Student: Here are the two sequences, each numbered by simple position along its chain. The target is a Ricin B lectin domain-containing protein from Neoptera, a large group of insects: MPYFYIQNIEIELVLDLKEAEDEGEDEVLMYPYHGGPNQLWEYKDGMIYSKHNGLVLDLNVETGNVSTHEAHGGPNQKWHFDEDGTIRSDVEDLVLDISEGRIEPGTRVIGYSKHGGPNQIFRMVTVDEE
The starting binder is a nanobody: QVQLVESGGGLVQAGGSLRLSCAASESLSSIYILGWFRQAPGPEREFVATIRVSDDTTYYRNSVKGRFTISRDNAKNTVYLQMNNMKPEDTAVYYCAALVPEPGRPYFYTRYWGQGTQVTVSS

Modelled complex:
Amino acid sequence: MPYFYIQNIEIELVLDLKEAEDEGEDEVLMYPYHGGPNQLWEYKDGMIYSKHNGLVLDLNVETGNVSTHEAHGGPNQKWHFDEDGTIRSDVEDLVLDISEGRIEPGTRVIGYSKHGGPNQIFRMVTVDEE
Amino acid sequence: QVQLVESGGGLVQAGGSLRLSCAASESLSSIYILGWFRQAPGPEREFVATIRVSDDTTYYRNSVKGRFTISRDNAKNTVYLQMNNMKPEDTAVYYCAALVPEPGRPYFYTRYWGQGTQVTVSS
Repeated sequence: MPYFYIQNIEIELVLDLKEAEDEGEDEVLMYPYHGGPNQLWEYKDGMIYSKHNGLVLDLNVETGNVSTHEAHGGPNQKWHFDEDGTIRSDVEDLVLDISEGRIEPGTRVIGYSKHGGPNQIFRMVTVDEE
Repeated sequence: QVQLVESGGGLVQAGGSLRLSCAASESLSSIYILGWFRQAPGPEREFVATIRVSDDTTYYRNSVKGRFTISRDNAKNTVYLQMNNMKPEDTAVYYCAALVPEPGRPYFYTRYWGQGTQVTVSS
């Protein structure tokens, strides 16, 4: 099964899972590529699984934050890769969005209304290991 | 499917210059982005420079801007990295990389790597 990383269209930052140090939520943020398992994802059953911990991308419908949680298959865990480069949730067609439009290391990823700006456009890159 | 073969690595004194070459097994027009990454001792490979084939837009890691230049020669299916004013911190294995579109899947790509070439900068 091929793993992939999710890279912003304009800059060399990728979706990166930062595990909470405490009982808090894991954070999904933009970070420079290094190829570790916390930057690798697998798509199955409409959900995006982290290679690092086996949890799925999960949109918190009350806060807009994206983190990882145990898979339950609800609409806030279902994602679509649209032909315009957006990654769309089943929740109100919200898309993955780099917060505040600034694409800098450590910037949090959220679900936000689609506007098509570069902070909502991603490429999915399979790493082929020959 | 794309094979990449690097050459031109070696030992250079600080302040010196070196040019890396990477020959691709396919026409460069079938590749979306060509680039160079490097790996110092440690597990992680870091971005150095890329060039978008369609319009020659280039992008560089901040620490190499003004010192390194990426370019390509379509007739030779080759991408180059000219490295000037080299520093000991540039010591690494340098990898050529190609980002190739997946047919029929917009925004989906496969990344291919070369075998790497060692660059060592002595002080």
Where do they meet?

Tutor: Mostly along one target strand, I121 to T126. The binder's CDR3 lies beside it, with backbone hydrogen bonds from Y107 and Y109 to the target's M124, and from Y109 and R111 to its T126. Around that strand, Y107 covers the target's I9, E83, D84, G85 and I121, F108 rests on F81 and M124, Y109 on R123, and L99 on V125. R111 hydrogen-bonds to the target's Y5. Away from CDR3, the binder's Y32 reaches R123, while framework residues F37, E44 and F47 meet the target's Y33, H34 and E12. All of this, structures and outcomes alike, is computed; nothing has been measured.

Student: Take Y107E+Y112K, both in CDR3. How does that variant do?

Tutor: The predicted effect is strongly negative, so the start remains the running best. Y107 had a broad contact patch including the target's E83 and D84, and Y112 touched D128. With E107 and K112, the model finds no placement it trusts. A likely factor is that E107 brings negative charge towards two acidic residues, though K112 changes at the same time.

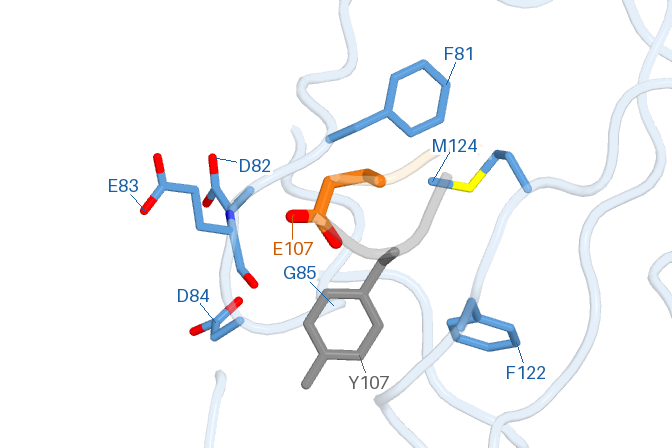
Y107E, with the old side chain in gray, the new one in orange and target residues including E83, D84, G85 and M124 in blue. Each close-up shows one of several predicted models, with close polar atoms joined by dashes; the description keeps to bonds found in a majority of the models.

Student: What about Y109T+T110Y, which moves the tyrosine one place along CDR3?

Tutor: It scores far below the running best. Y109 lay against the target's R123 and paired through its backbone with M124 and T126, whereas T110 only grazed V125, T126 and D128. In the variant the predicted placement is unreliable. Threonine is much smaller than tyrosine and probably covers R123 less well; Y110 doesn't make up for it.

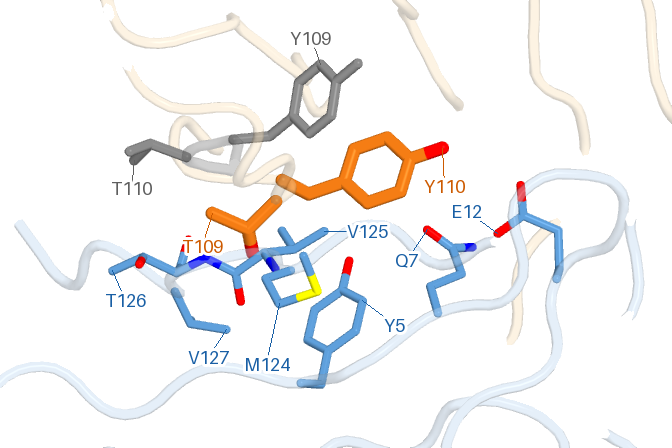
Y109T and T110Y, laid onto the earlier design's pose, near the target's M124, V125 and T126.

Student: And L99I+F108G, also in CDR3?

Tutor: Far below the running best. L99 sat on the target's V125 and F108 on F81 and M124; afterwards no dependable contacts can be read. Glycine has no side chain to cover F81 and M124, which may matter here. Isoleucine is so close to leucine in size and character that the contacts don't show whether L99I contributes.

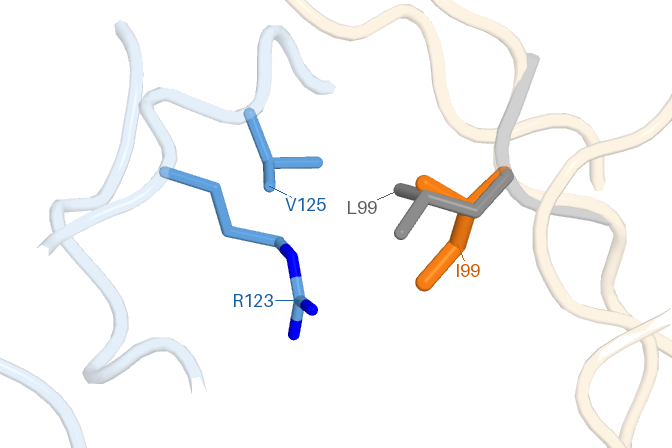
L99I, laid onto the earlier design's pose, with the target's R123 and V125.

Student: Suppose the mutations are L99V+Y107G.

Tutor: The predicted effect is strongly negative. V99 is a slightly smaller greasy residue facing the target's V125, but G107 removes the whole side chain that covered I9, E83, D84, G85 and I121. Losing that ring is a plausible cause, although the pair can't be separated and the new placement is too uncertain to interpret.

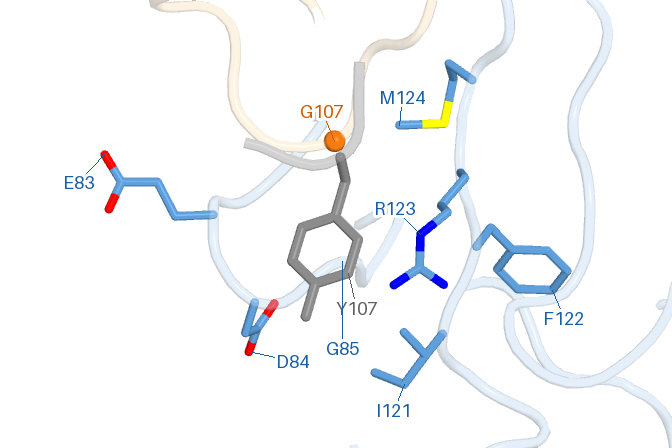
Y107G beside the target's E83, D84, G85, I121 and M124.

Student: Now L99R+Y109Q, which puts two polar side chains into CDR3.

Tutor: This variant scores far below the running best, and its modelled position can't be relied on. L99 had the target's V125 as its neighbour, and Y109 had R123. A charged arginine is a poor match for a greasy valine, so R99 may well hurt, but Q109 also gives up an aromatic ring, and the two changes arrive together.

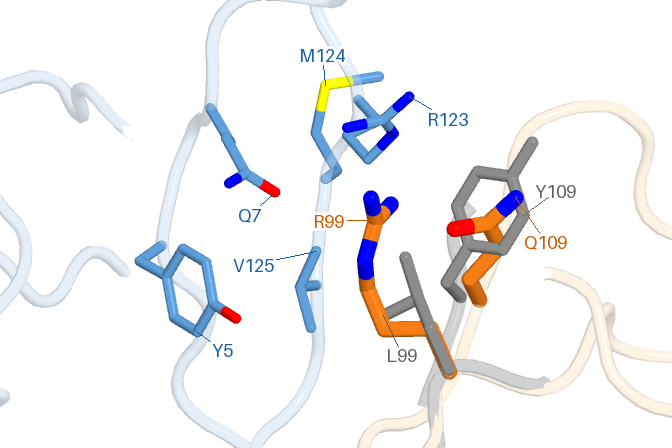
L99R and Y109Q, laid onto the earlier design's pose, near the target's R123, M124 and V125.

Student: Y107R+Y109L would place a positive charge near E83 and D84. What happens?

Tutor: The predicted effect is strongly negative despite that opposite charge. The model no longer commits to a binding position, so no salt bridge can be claimed. Y109 had been against the target's R123, and leucine offers it no aromatic ring, which is one possible reason. Whether R107 would work beside an intact Y109 remains untested.

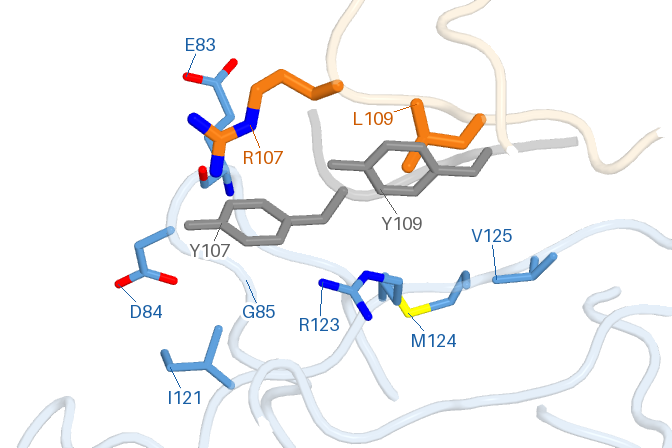
Y107R and Y109L, laid onto the earlier design's pose, near the target's E83, D84, I121 and R123.

Student: How does L99Y+F108V compare?

Tutor: It lands far below the running best. Y99 is a larger, aromatic replacement at the target's V125, while V108 is a smaller one where F108 touched F81 and M124. The interface isn't confidently predicted. Valine probably covers those two residues less fully, but L99Y could be responsible as well.

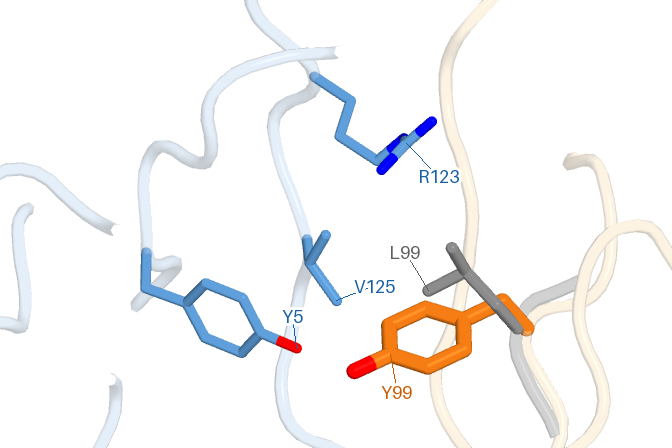
L99Y, laid onto the earlier design's pose, near the target's Y5, R123 and V125.

Student: Then T57R+F108W, one mutation in CDR2 and one in CDR3?

Tutor: This variant scores above the running best, so both mutations are carried forward. W108 keeps the contacts with the target's F81 and M124 and adds F4. Tryptophan's larger aromatic surface is a likely help. T57 had no steady partner, and R57 merely grazes E10. Elsewhere, T50 now touches the target's E12, while E44 loses its hydrogen bond to H34. The gain belongs to the pair, since neither mutation is tested alone.

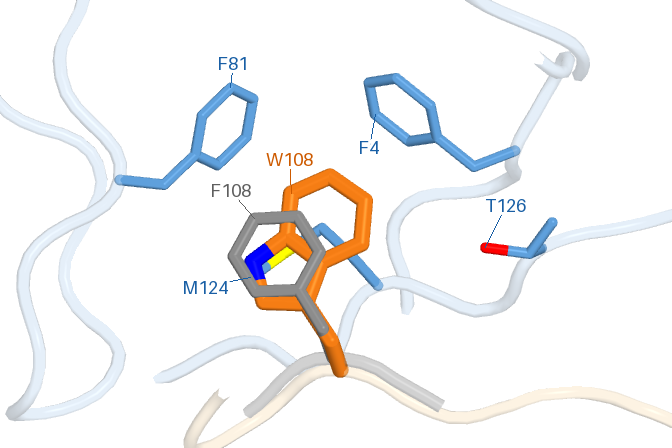
F108W beside the target's F4, F81, M124 and T126.

Student: On that background, what does Y107G+Y109E do?

Tutor: It scores far below the new running best. E109 puts a negative charge where Y109 met the target's R123, which sounds attractive, yet no trustworthy pose results. G107 meanwhile leaves the patch around E83, D84 and G85 without a side chain, a plausible cost that the charge at 109 doesn't visibly repay.

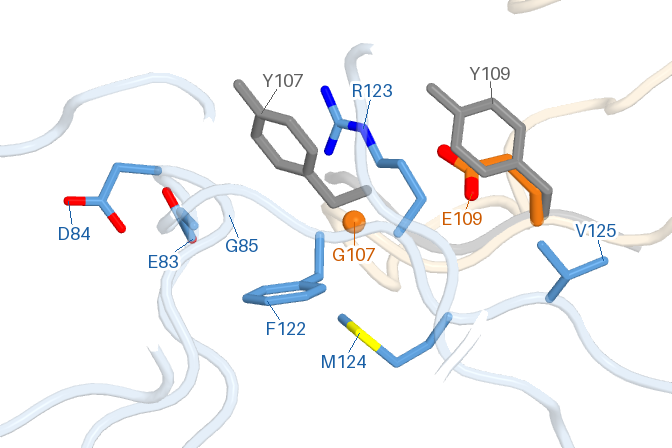
Y107G and Y109E near the target's E83, D84, R123 and M124.

Student: I33M+Y109L pairs a CDR1 mutation with a CDR3 one.

Tutor: The predicted effect is strongly negative. I33 only brushed the target's R123, so it had little contact to lose. Y109 had much more: the same arginine, plus backbone pairing with M124 and T126. Losing its aromatic ring is the likelier problem, but that is an inference, because the variant's placement is not confident.

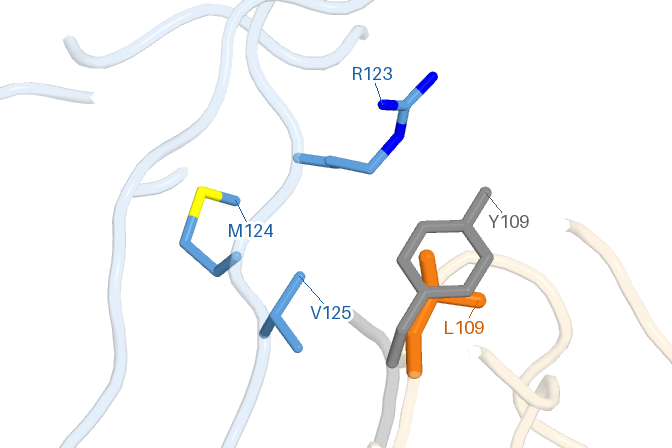
Y109L, laid onto the earlier design's pose, near the target's R123, M124 and V125.

Student: And W108V+Y109L, at two neighbouring positions?

Tutor: Far below the running best. W108 had covered the target's F4, F81 and M124, with Y109 on R123 next door. Two large aromatic side chains become smaller aliphatic ones, and the model can't fix the complex with confidence. The lost surface probably matters, though the share due to each position is unknown.

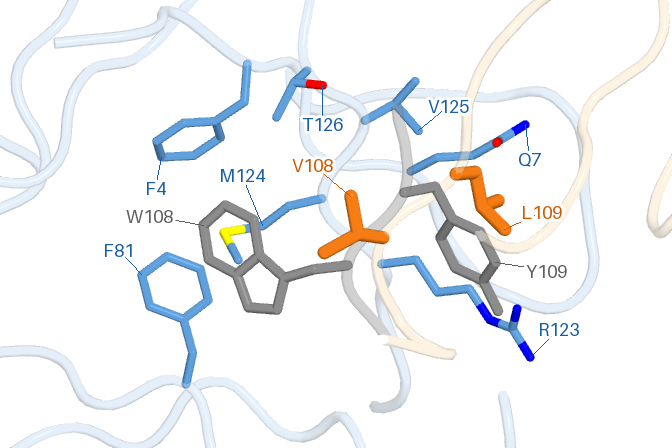
W108V and Y109L near the target's F4, F81, R123 and M124.

Student: What about Y107Q+R111F?

Tutor: The predicted effect is strongly negative. In the running best, R111 both hydrogen-bonds to and touches the target's Y5, and its backbone pairs with T126. Phenylalanine's side chain can't hydrogen-bond, so the link to Y5 should go. Q107 also replaces an aromatic ring with a smaller polar group. The resulting pose is too doubtful to say which change does the damage.

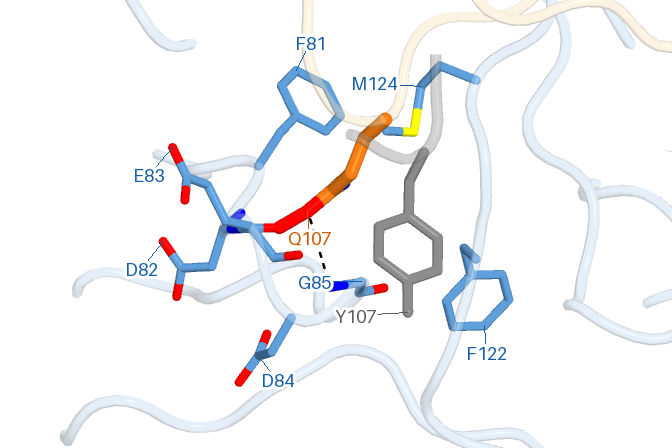
Y107Q near the target's E83, D84, G85 and M124.

Student: E102I+R111I puts two isoleucines into CDR3. How does it score?

Tutor: Far above the running best, so both mutations are carried forward. The variant gives up hydrogen bonds from E102 to the target's T126 and from R111 to its Y5. In return, I111 lies against V125 and V127 and keeps the backbone pairing with T126; I102 just grazes T126. Greasy side chains suit those valines, a likely part of the gain. Y59 also picks up contact with E10, including a hydrogen bond to its backbone, and W108 reaches T126. The two isoleucines share the credit.

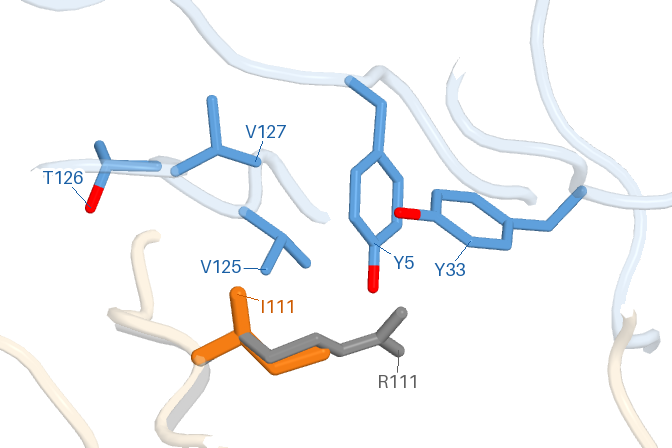
R111I near the target's Y5, Y33, V125, T126 and V127.

Student: Y59F+Y109D, then, in CDR2 and CDR3?

Tutor: It scores far below the running best. Y59's side chain hydrogen-bonds to the backbone of the target's E10 and touches E10, I11 and E12. Phenylalanine lacks the hydroxyl, so it can't make that bond. D109 also takes the aromatic ring away from R123, and no reliable interface is predicted. Either change could be at fault.

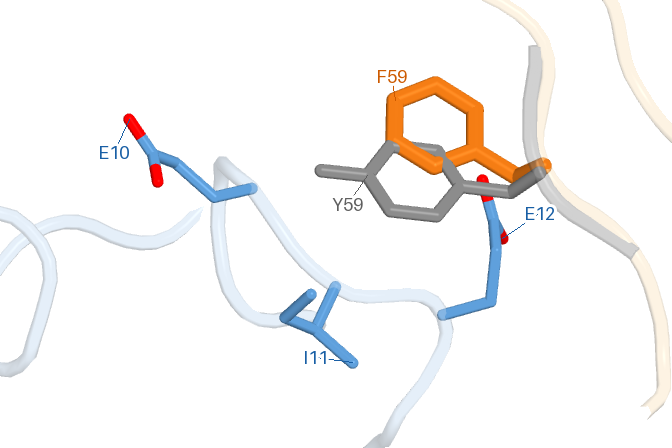
Y59F, laid onto the earlier design's pose, beside the target's E10, I11 and E12.

Student: Consider Y32E+Y107Q, in CDR1 and CDR3.

Tutor: The predicted effect is neutral: it scores level with the running best and is not carried forward. E32 swaps a hydrogen bond and packing with the target's R123 for a salt bridge, as opposite charges allow. Q107 keeps its backbone bond to M124 but, of its side-chain neighbours, only G85. R57 also forms a salt bridge with E10. Gains and losses may offset each other, so this doesn't show that Q107 is harmless alone.

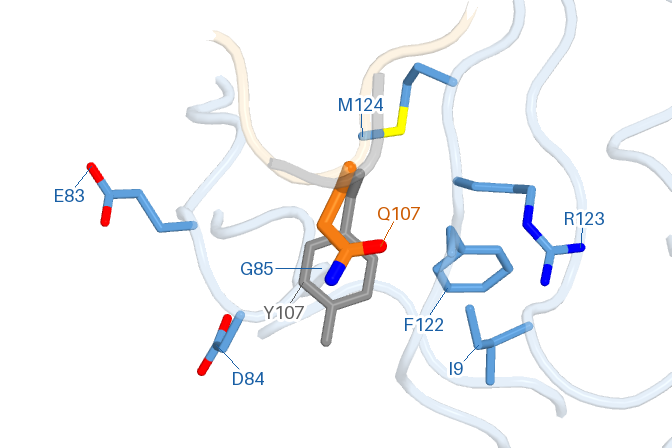
Y107Q near the target's I9, E83, D84, G85 and M124.

Student: Y107F+Y109E keeps a ring at 107. Does that help?

Tutor: The predicted effect is still strongly negative. F107 differs from tyrosine only by the missing hydroxyl, and no side-chain hydrogen bond was seen there before. E109 is the larger change, removing the ring that rested on the target's R123, so it is the likelier cause. With no firm pose, that stays a guess.

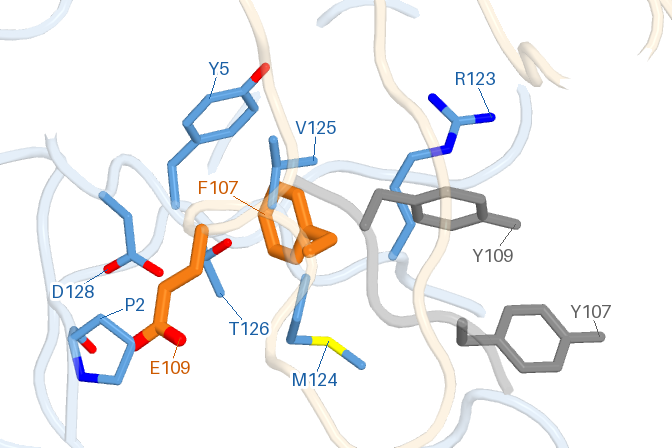
Y107F and Y109E, laid onto the earlier design's pose, near the target's Y5, R123, M124 and T126.

Student: T50Y+R52Q changes two CDR2 positions. R52 sits close to the target's R123.

Tutor: It scores below the running best, by a clear but not a large margin. Removing R52 relieves a clash of like charges, yet Q52 only skims R123. T50 had hydrogen-bonded to the target's E12, and the bulkier Y50 loses that contact. W113 also comes away from Y33. The lost E12 contact may outweigh the relief at 52.

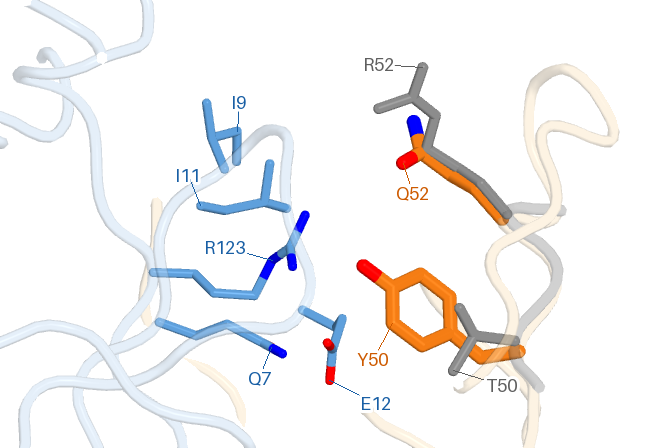
T50Y and R52Q near the target's I9, I11, E12 and R123.

Student: And I33T+Y109I?

Tutor: Far below the running best, though here a pose is predicted. I109 still touches the target's R123, adds V125 and keeps the backbone bonds to M124 and T126. T33 has no steady contact, but I33 had barely any. Y59 loses its packing on E10, T110 its hydrogen bond to T126, and W113 its contact with Y33, while R57 gains a salt bridge with E10. These changes don't fully explain so large a drop.

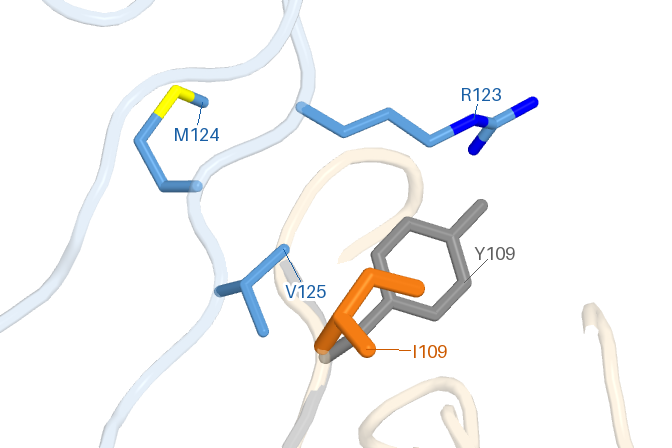
Y109I near the target's R123, M124 and V125.

Student: Which design comes out best overall?

Tutor: The one carrying T57R, F108W, E102I and R111I, which is predicted to be far better than the start. Its sequence: QVQLVESGGGLVQAGGSLRLSCAASESLSSIYILGWFRQAPGPEREFVATIRVSDDRTYYRNSVKGRFTISRDNAKNTVYLQMNNMKPEDTAVYYCAALVPIPGRPYWYTIYWGQGTQVTVSS

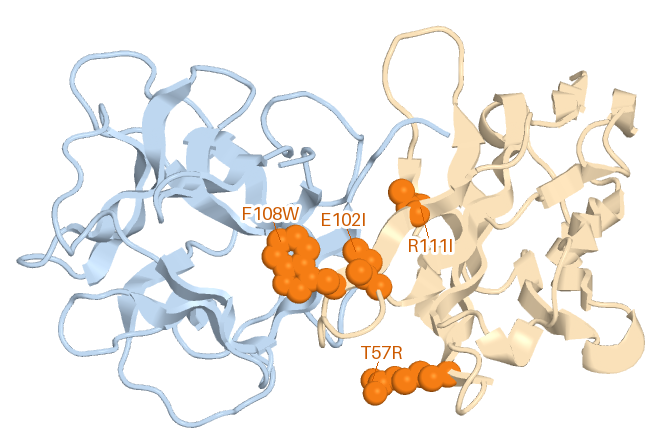
The whole final complex, with the target in pale blue, the binder in pale orange and the side chains that differ from the start as orange spheres.

Student: So what does this target want from a binder?

Tutor: The predictions favor a CDR3 that pairs with the strand through M124 and T126 and presents large aromatic residues. Tyrosine at 109, against R123, looks most important: threonine, glutamine, leucine, glutamate, aspartate and isoleucine all score far below, though always beside a second mutation. Tyrosine at 107 suits the patch around E83, D84 and G85; only glutamine holds level, and only together with Y32E. At 108, a broad aromatic is favored over F4, F81 and M124, with tryptophan in the better variant and glycine or valine in poor ones.

Near V125 and V127, greasy side chains fit: isoleucine at 111, gained alongside I102, and leucine at 99, whose replacements all fail in company. In CDR2, keep T50 near E12 and Y59 near E10, while remembering that both were tested only in pairs. At 32, either tyrosine or glutamate can engage R123. Avoid shrinking the aromatic residues, putting an acid at 107 beside E83 and D84, or expecting a well-placed charge to replace the ring at 109.